User: What is the target?

Expert: It is an XRE family transcriptional regulator from Chloroflexota, possibly just one domain of it.

User: These are the sequences.

Target: MRARLTERETNDLVFELEERKYGRRFTSMELAQKANVSLDDVNRVENQIPIEDAQVVGRIARALGVRPELLRKIAGCEEMSNDELNQLHACLRQPEGEAAPECAQIGLG

Starting antibody Fv: VH: EVQLQQSGAELVRPGALVKLSCKASGFDISDYQIHWVKQRPEQGLELIGWINTGLGTIIYDPKFQDKASITADTSSNTAYLQLSSLTSEDTAVYYCARNDGDTMGYWGQGTTLTVSS VL: DIKMTQSPSSMSASLGESVTITCKASRDVGFKVSWYQQKPWKSPKTLIYYSDRLADGVPSRFSGSGSGQDYSLTISSLESDDTATYYCLQYKYLLPTFGSGTKLELK

Predicted structure:
Amino acid sequence: MRARLTERETNDLVFELEERKYGRRFTSMELAQKANVSLDDVNRVENQIPIEDAQVVGRIARALGVRPELLRKIAGCEEMSNDELNQLHACLRQPEGEAAPECAQIGLG
Amino acid sequence: EVQLQQSGAELVRPGALVKLSCKASGFDISDYQIHWVKQRPEQGLELIGWINTGLGTIIYDPKFQDKASITADTSSNTAYLQLSSLTSEDTAVYYCARNDGDTMGYWGQGTTLTVSS
Amino acid sequence: DIKMTQSPSSMSASLGESVTITCKASRDVGFKVSWYQQKPWKSPKTLIYYSDRLADGVPSRFSGSGSGQDYSLTISSLESDDTATYYCLQYKYLLPTFGSGTKLELK
């Protein structure tokens, strides 16, 4: 089954990605500063509002350790299957840079 | 162990200036936001503002912008709150707290400031 | 500036009862609400973060819920140790803001 993530699922995944990459959760402003984007840009991800500027999407994706394609799904702007979501959760238990090859296939670094 | 140790109680006269300190141990203050919170006697919690020295950001609640100055010294791992032109309205307990991203997870013990003529 | 309207301002309840404290935000705060307990002469202590997640060491009789602008803290099976003041905090935006507090006393 394919569906867009809920706002809560989006925010949960952003926190999980922050913990995986940096060892702790960030405020939205801290993530914005890490990504070198505006607070509004991060709020758009959190509120599931599409970002048209590909460079901004790329900066946020890099800061979270994901490909831009996966970020769009995480932000609820594209659909994700239950299998993709389950695999993403399993992959998030692995440290960045040590993830199994199947984790890279879904766009996780 | 993460701790925030605040400076001792202050008794000061109106019009004076005071600088309160918040020494961190168990973590580097440059990695976190340090928040300052005011609580007047029998009143609620008010955020004054916060500092993140590693990212170079200081933010104030507008109602404290002309009253408070937040600084930090990374070499001593200490944050500071300076209050100027003190009046009886500044009599309060002042807390520092570390923001863990989604909560104020660690608080100092509070510093009582009394402004009395 | 984001206002958190917390109610009630005070309440009394009996041991073993359940109480609910509410906070209404002036804007959507996207689940970024935390709840604190403060006992007299003590620093605040985190109870709930991210709307409904229990902080480490906090009994499960504390629970949070809500979305958008409307959030609540529920304390079930009240104990005498729950006499305290409770605060909500939104942390969605640049400057976090506290609710005005709810004093809870056990009869």

Where is the site?

Expert: It spans helical residues E7, R8, N11, D12, F15, S28, M29, E30, Q33, L39, N43, E46 and N47, plus the loop from R24 to T27. Numbering is sequential along each chain; binder residues carry VH or VL, and the rest are the target's. All structures and outcomes here are computed, not measured in a lab.

User: The first candidate combines VL D52G and VL L94Y. VL D52 forms a salt bridge with R8, and VL L94 rests against M29. Is this likely to hurt the interaction?

Expert: Yes, it likely does. The tyrosine reaches M29 and L39, and VH W50 meets M29, but the glycine makes no lasting contact. Losing the salt bridge may outweigh the added packing.

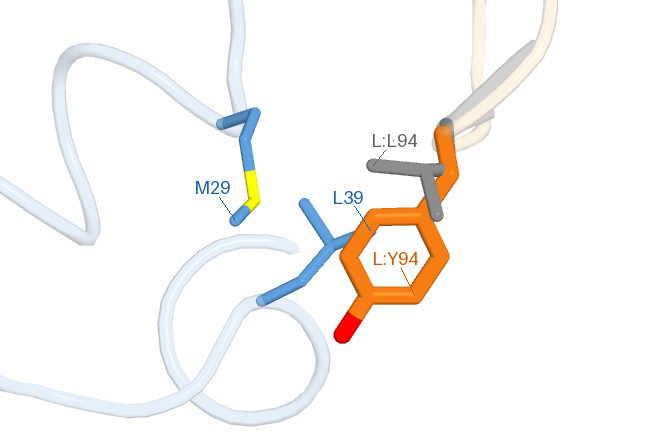
VL L94Y beside M29 and L39, with the old side chain gray, the new one orange and target residues blue. These views use one predicted model apiece and draw its polar contacts as dashes; the discussion ignores those that don't recur across predictions.

User: VH G101, in CDR-H3, grazes R24 through T27 and E30. VH G101N would impair recognition. True?

Expert: True, and severely, by prediction. No reliable pose emerges. There may be no room for a side chain so near the target's loop.

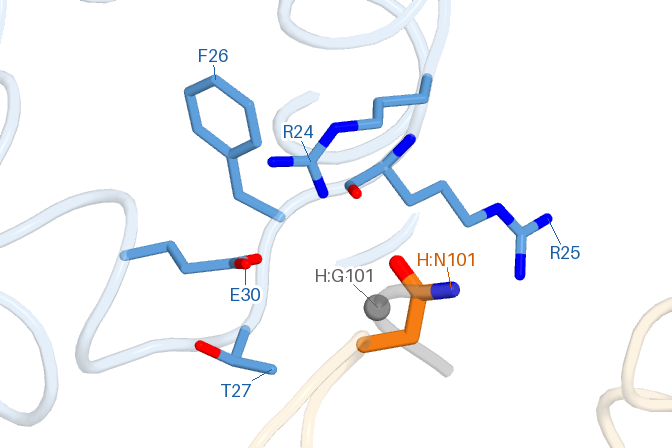
VH G101N with R24, R25, F26, T27 and E30.

User: In what direction would VL D52F, replacing the aspartate paired with R8, move binding?

Expert: Sharply downward in the model, with no dependable pose. Like glycine, phenylalanine cannot offset the arginine's charge, and its bulk may add to the cost.

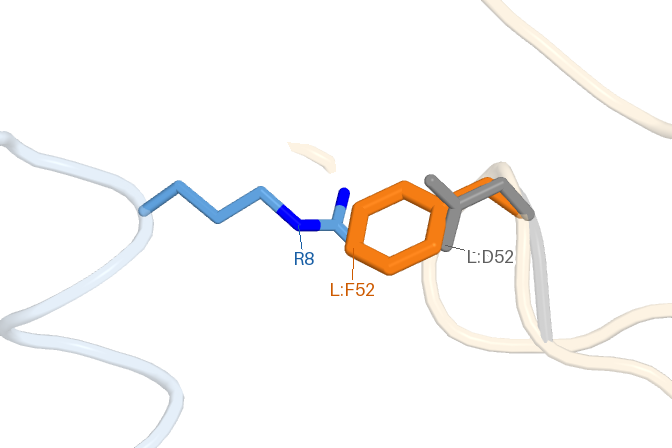
VL D52F near R8, laid onto the earlier design's pose.

User: Is VH G101S, at the glycine skirting the target's loop, expected to enhance or reduce affinity?

Expert: Expected to reduce it greatly. Even serine leaves the pose uncertain, suggesting that space is tight or that CDR-H3 needs glycine's backbone freedom.

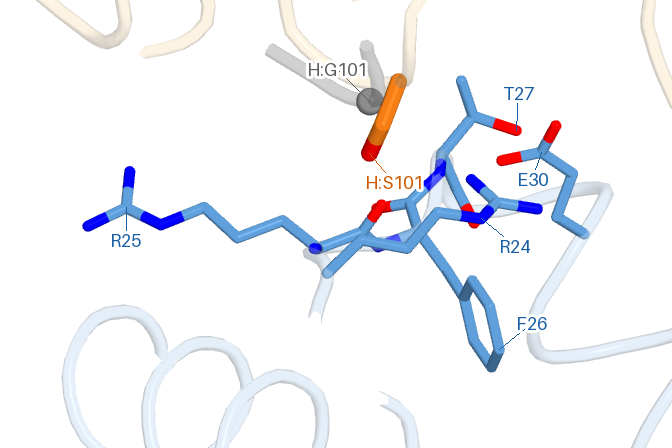
VH G101S with R24, R25, F26, T27 and E30.

User: VL Y50 lies against R8, N11 and F15. Is VL Y50W bad news for binding?

Expert: Yes, very bad news in the prediction, which finds no convincing pose. The larger ring, which also lacks the hydroxyl, may fit this helix face poorly.

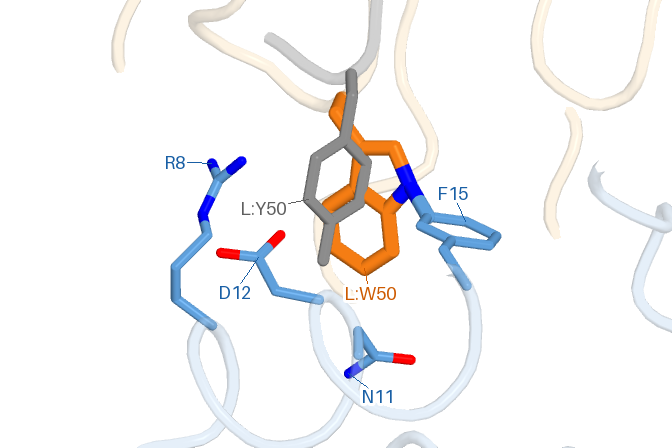
VL Y50W with R8, N11, D12 and F15.

User: VH Y32 leans on R24, and VL S51 brushes R8. Briefly: VH Y32W plus VL S51T, and binding?

Expert: Predicted to improve it, making this the running best. The contacts stay much the same. A broader ring could suit the arginine's flat, charged group, but neither mutation can be credited alone.

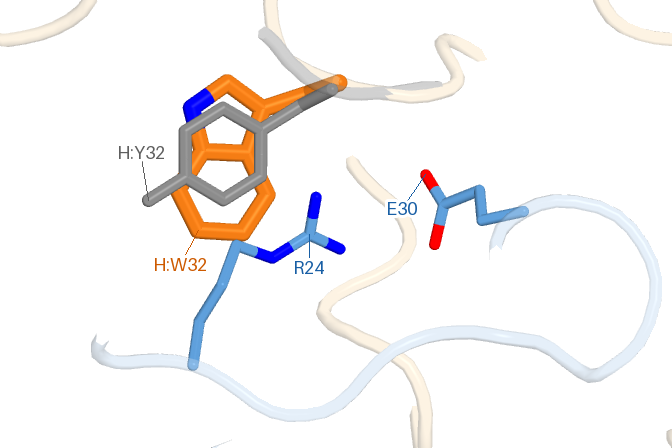
VH Y32W with R24 and E30.

User: VH N52 just reaches E30, and VL Y93 just reaches N43. Are VH N52R and VL Y93H likely to hurt the running best?

Expert: Yes, probably a great deal; no trustworthy pose remains. Arginine might seem a natural partner for E30, but it could be too long here, or the histidine could be responsible.

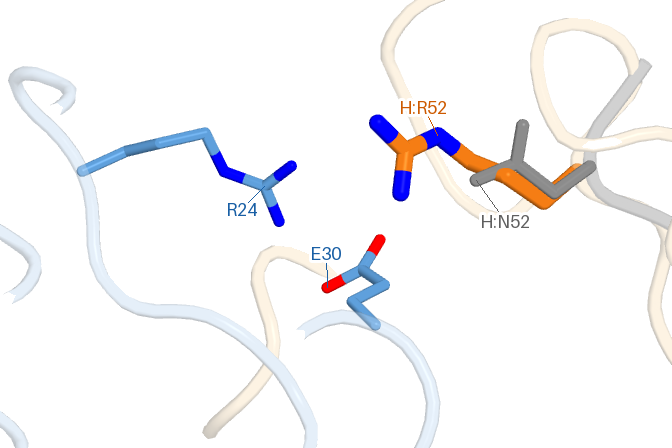
VH N52R near R24 and E30, laid onto the earlier design's pose.

User: VH G101 skims R24 through T27, and VL F31 sits against E7 and R8. VH G101F with VL F31Y would impair recognition. True?

Expert: True; the predicted loss is large and the pose unresolved. That fits the other replacements of this glycine, so it says little about VL F31Y.

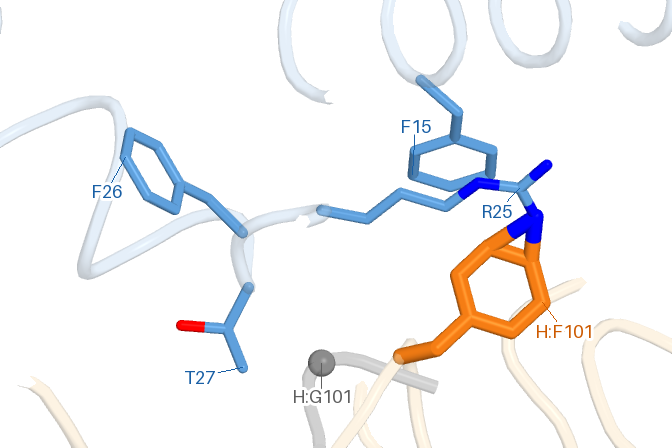
VH G101F with F15, R25, F26 and T27.

User: VH D100 lightly touches R24 and R25, while VL K32 hydrogen-bonds to S28 and pairs with E46. Which way would VH D100E and VL K32R move binding?

Expert: Far downward, as modelled. The glutamate gains a backbone hydrogen bond with R25, and the arginine keeps E46 while trading S28 for N11. However, the salt bridges from VH D102 to R25 and VL K92 to E46 disappear. Longer side chains may displace their neighbors even when charge is conserved.

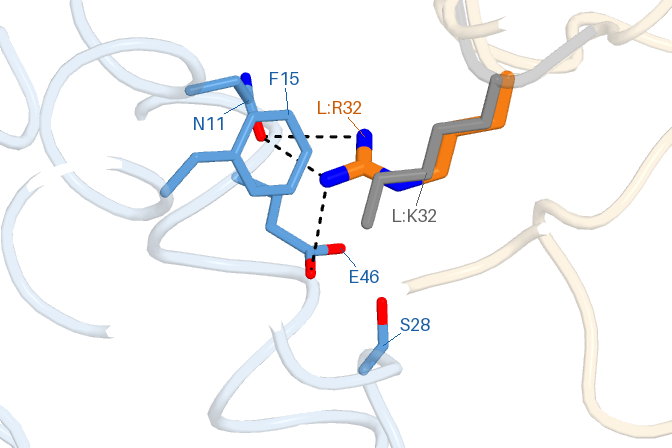
VL K32R with N11, F15, S28 and E46.

User: VL Y49, a framework residue, hardly contacts R25. Should VL Y49L enhance or reduce affinity?

Expert: It is expected to enhance it, and this becomes the running best. The leucine remains marginal, but VL Y50 gains a hydrogen bond to the D12 backbone, VH D102 settles against R25, and VH Q33 against E30. VL R53 also no longer sits close to the like-charged R25. The smaller side chain probably lets its neighbors seat better.

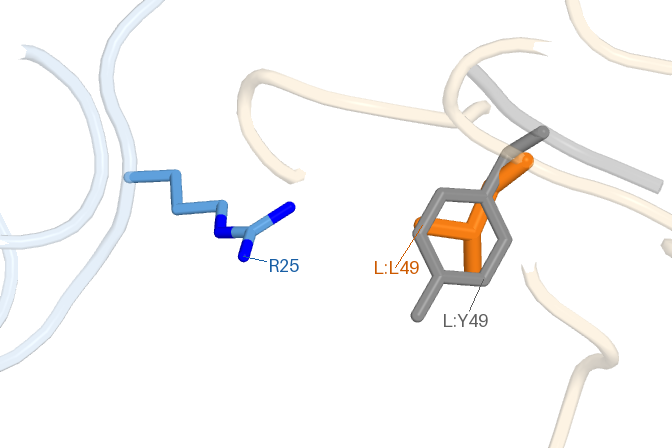
VL Y49L beside R25.

User: VH T57 hydrogen-bonds to Q33; VL K92 pairs with E46 and hydrogen-bonds to N47. Are VH T57K and VL K92L bad news?

Expert: Yes, the prediction is much worse, with no credible pose. Leucine can make neither of the lysine's polar bonds, and the new lysine may overshoot Q33. Either could be to blame.

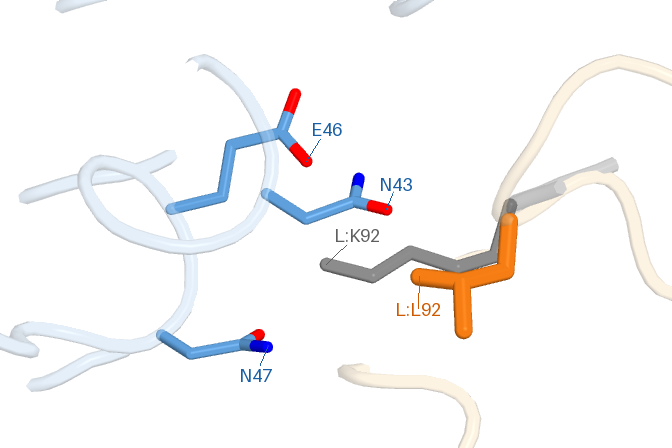
VL K92L near N43, E46 and N47, laid onto the earlier design's pose.

User: VL R53 forms a salt bridge with D12 but sits near the positive R8. VL L94 contacts M29 and L39. Briefly: VL R53K plus VL L94E, and binding?

Expert: Improves it in the model, giving a new running best. The lysine loses the D12 bridge and stays near R8, the glutamate only grazes M29 and L39, and VL K32 now lies against F15. These contacts do not readily explain the gain.

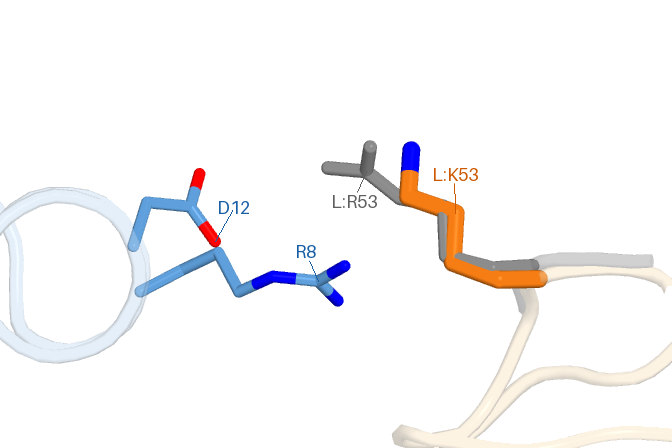
VL R53K with R8 and D12.

User: VH N99 brushes R24 and T27, and VL F31 covers E7 and R8. Are VH N99D and VL F31W likely to hurt?

Expert: Yes, they likely do. The tryptophan keeps both contacts, while the aspartate brushes only T27. VH Q33 gains packing against T27 and VH N52 a hydrogen bond to E30, but VL K32 leaves F15. That loss may matter, though the cause is unclear.

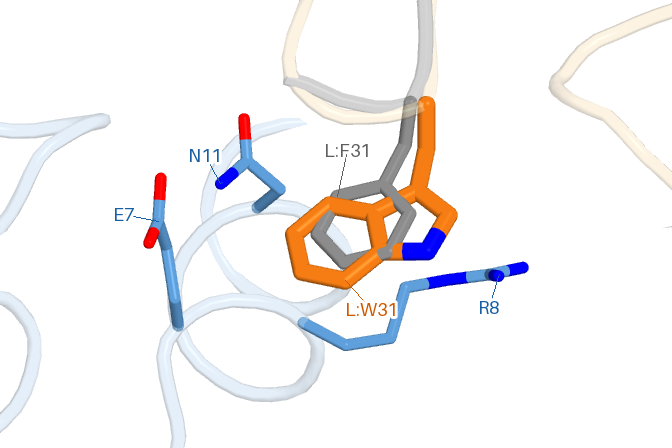
VL F31W with E7, R8 and N11.

User: VH D102 lies against F15 and R25, forming a salt bridge with the latter, and VL K92 bonds to E46 and N47. VH D102L with VL K92W would impair recognition. True?

Expert: True, drastically so in the prediction, with no settled pose. Both mutations put hydrophobic side chains opposite charged residues, probably leaving those charges unpaired.

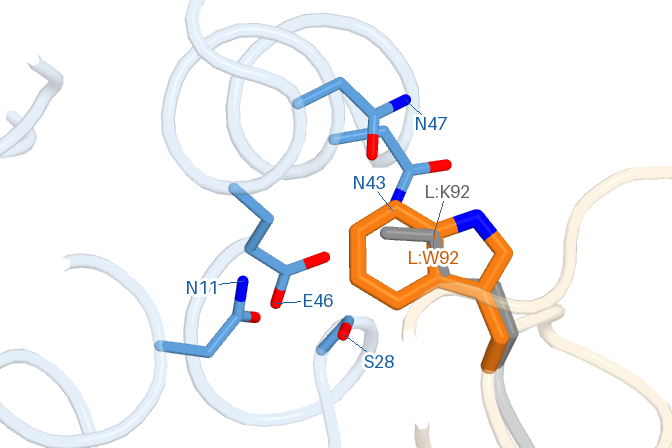
VL K92W near N11, S28, N43, E46 and N47, laid onto the earlier design's pose.

User: VL F31 rests on E7 and R8. VL Y50 lies along R8, N11, D12 and F15, hydrogen-bonding to R8 and D12. Where would VL F31V and VL Y50N take binding?

Expert: Steeply downward, by prediction, and the pose changes. The valine touches E7, R8 and N11, but the asparagine retains only F15. Removing both rings probably costs the binder its broad hold on this helix.

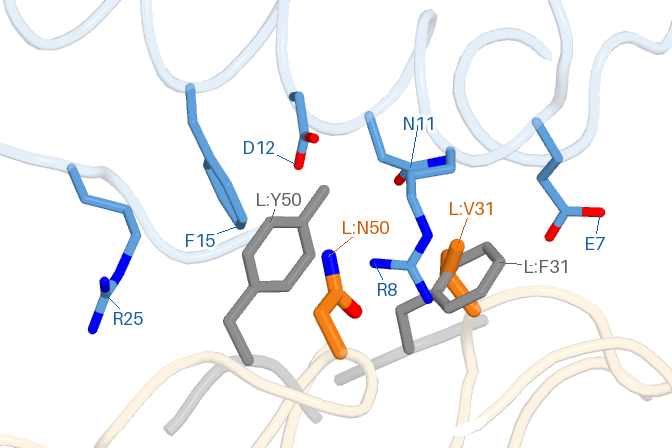
VL Y50N and VL F31V with E7, R8, N11, D12, F15 and R25.

User: Which design is best overall?

Expert: The one carrying VH Y32W with VL Y49L, S51T, R53K and L94E. It is predicted to bind far better than the start, with a confidently modelled interface.

Final design: VH: EVQLQQSGAELVRPGALVKLSCKASGFDISDWQIHWVKQRPEQGLELIGWINTGLGTIIYDPKFQDKASITADTSSNTAYLQLSSLTSEDTAVYYCARNDGDTMGYWGQGTTLTVSS VL: DIKMTQSPSSMSASLGESVTITCKASRDVGFKVSWYQQKPWKSPKTLILYTDKLADGVPSRFSGSGSGQDYSLTISSLESDDTATYYCLQYKYELPTFGSGTKLELK

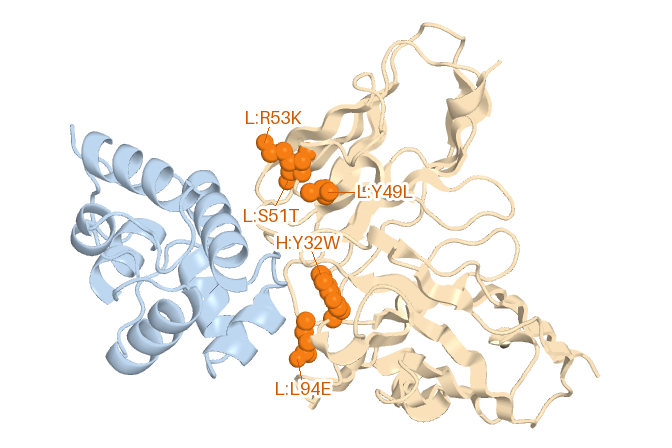
The whole final complex, with the target pale blue, the binder pale orange and side chains that differ from the start as orange spheres.

User: What does this target want from a binder?

Expert: The predictions favor complementary charges: aspartate at VL 52 for R8 and at VH 102 for R25, and lysines at VL 32 and VL 92 for E46. They favor aromatic cover from VL F31 and VL Y50 along the helix from E7 to F15, and from VH W32 against R24. VH Q33 and VH T57 supply hydrogen bonds to the target's T27 and Q33, respectively.

They also favor glycine at VH 101 and the smaller leucine at VL 49. They argue against any side chain at VH 101, against enlarging or shrinking the VL Y50 ring, and against removing or lengthening the salt-bridging residues just named, though several of these lessons rest on paired mutations.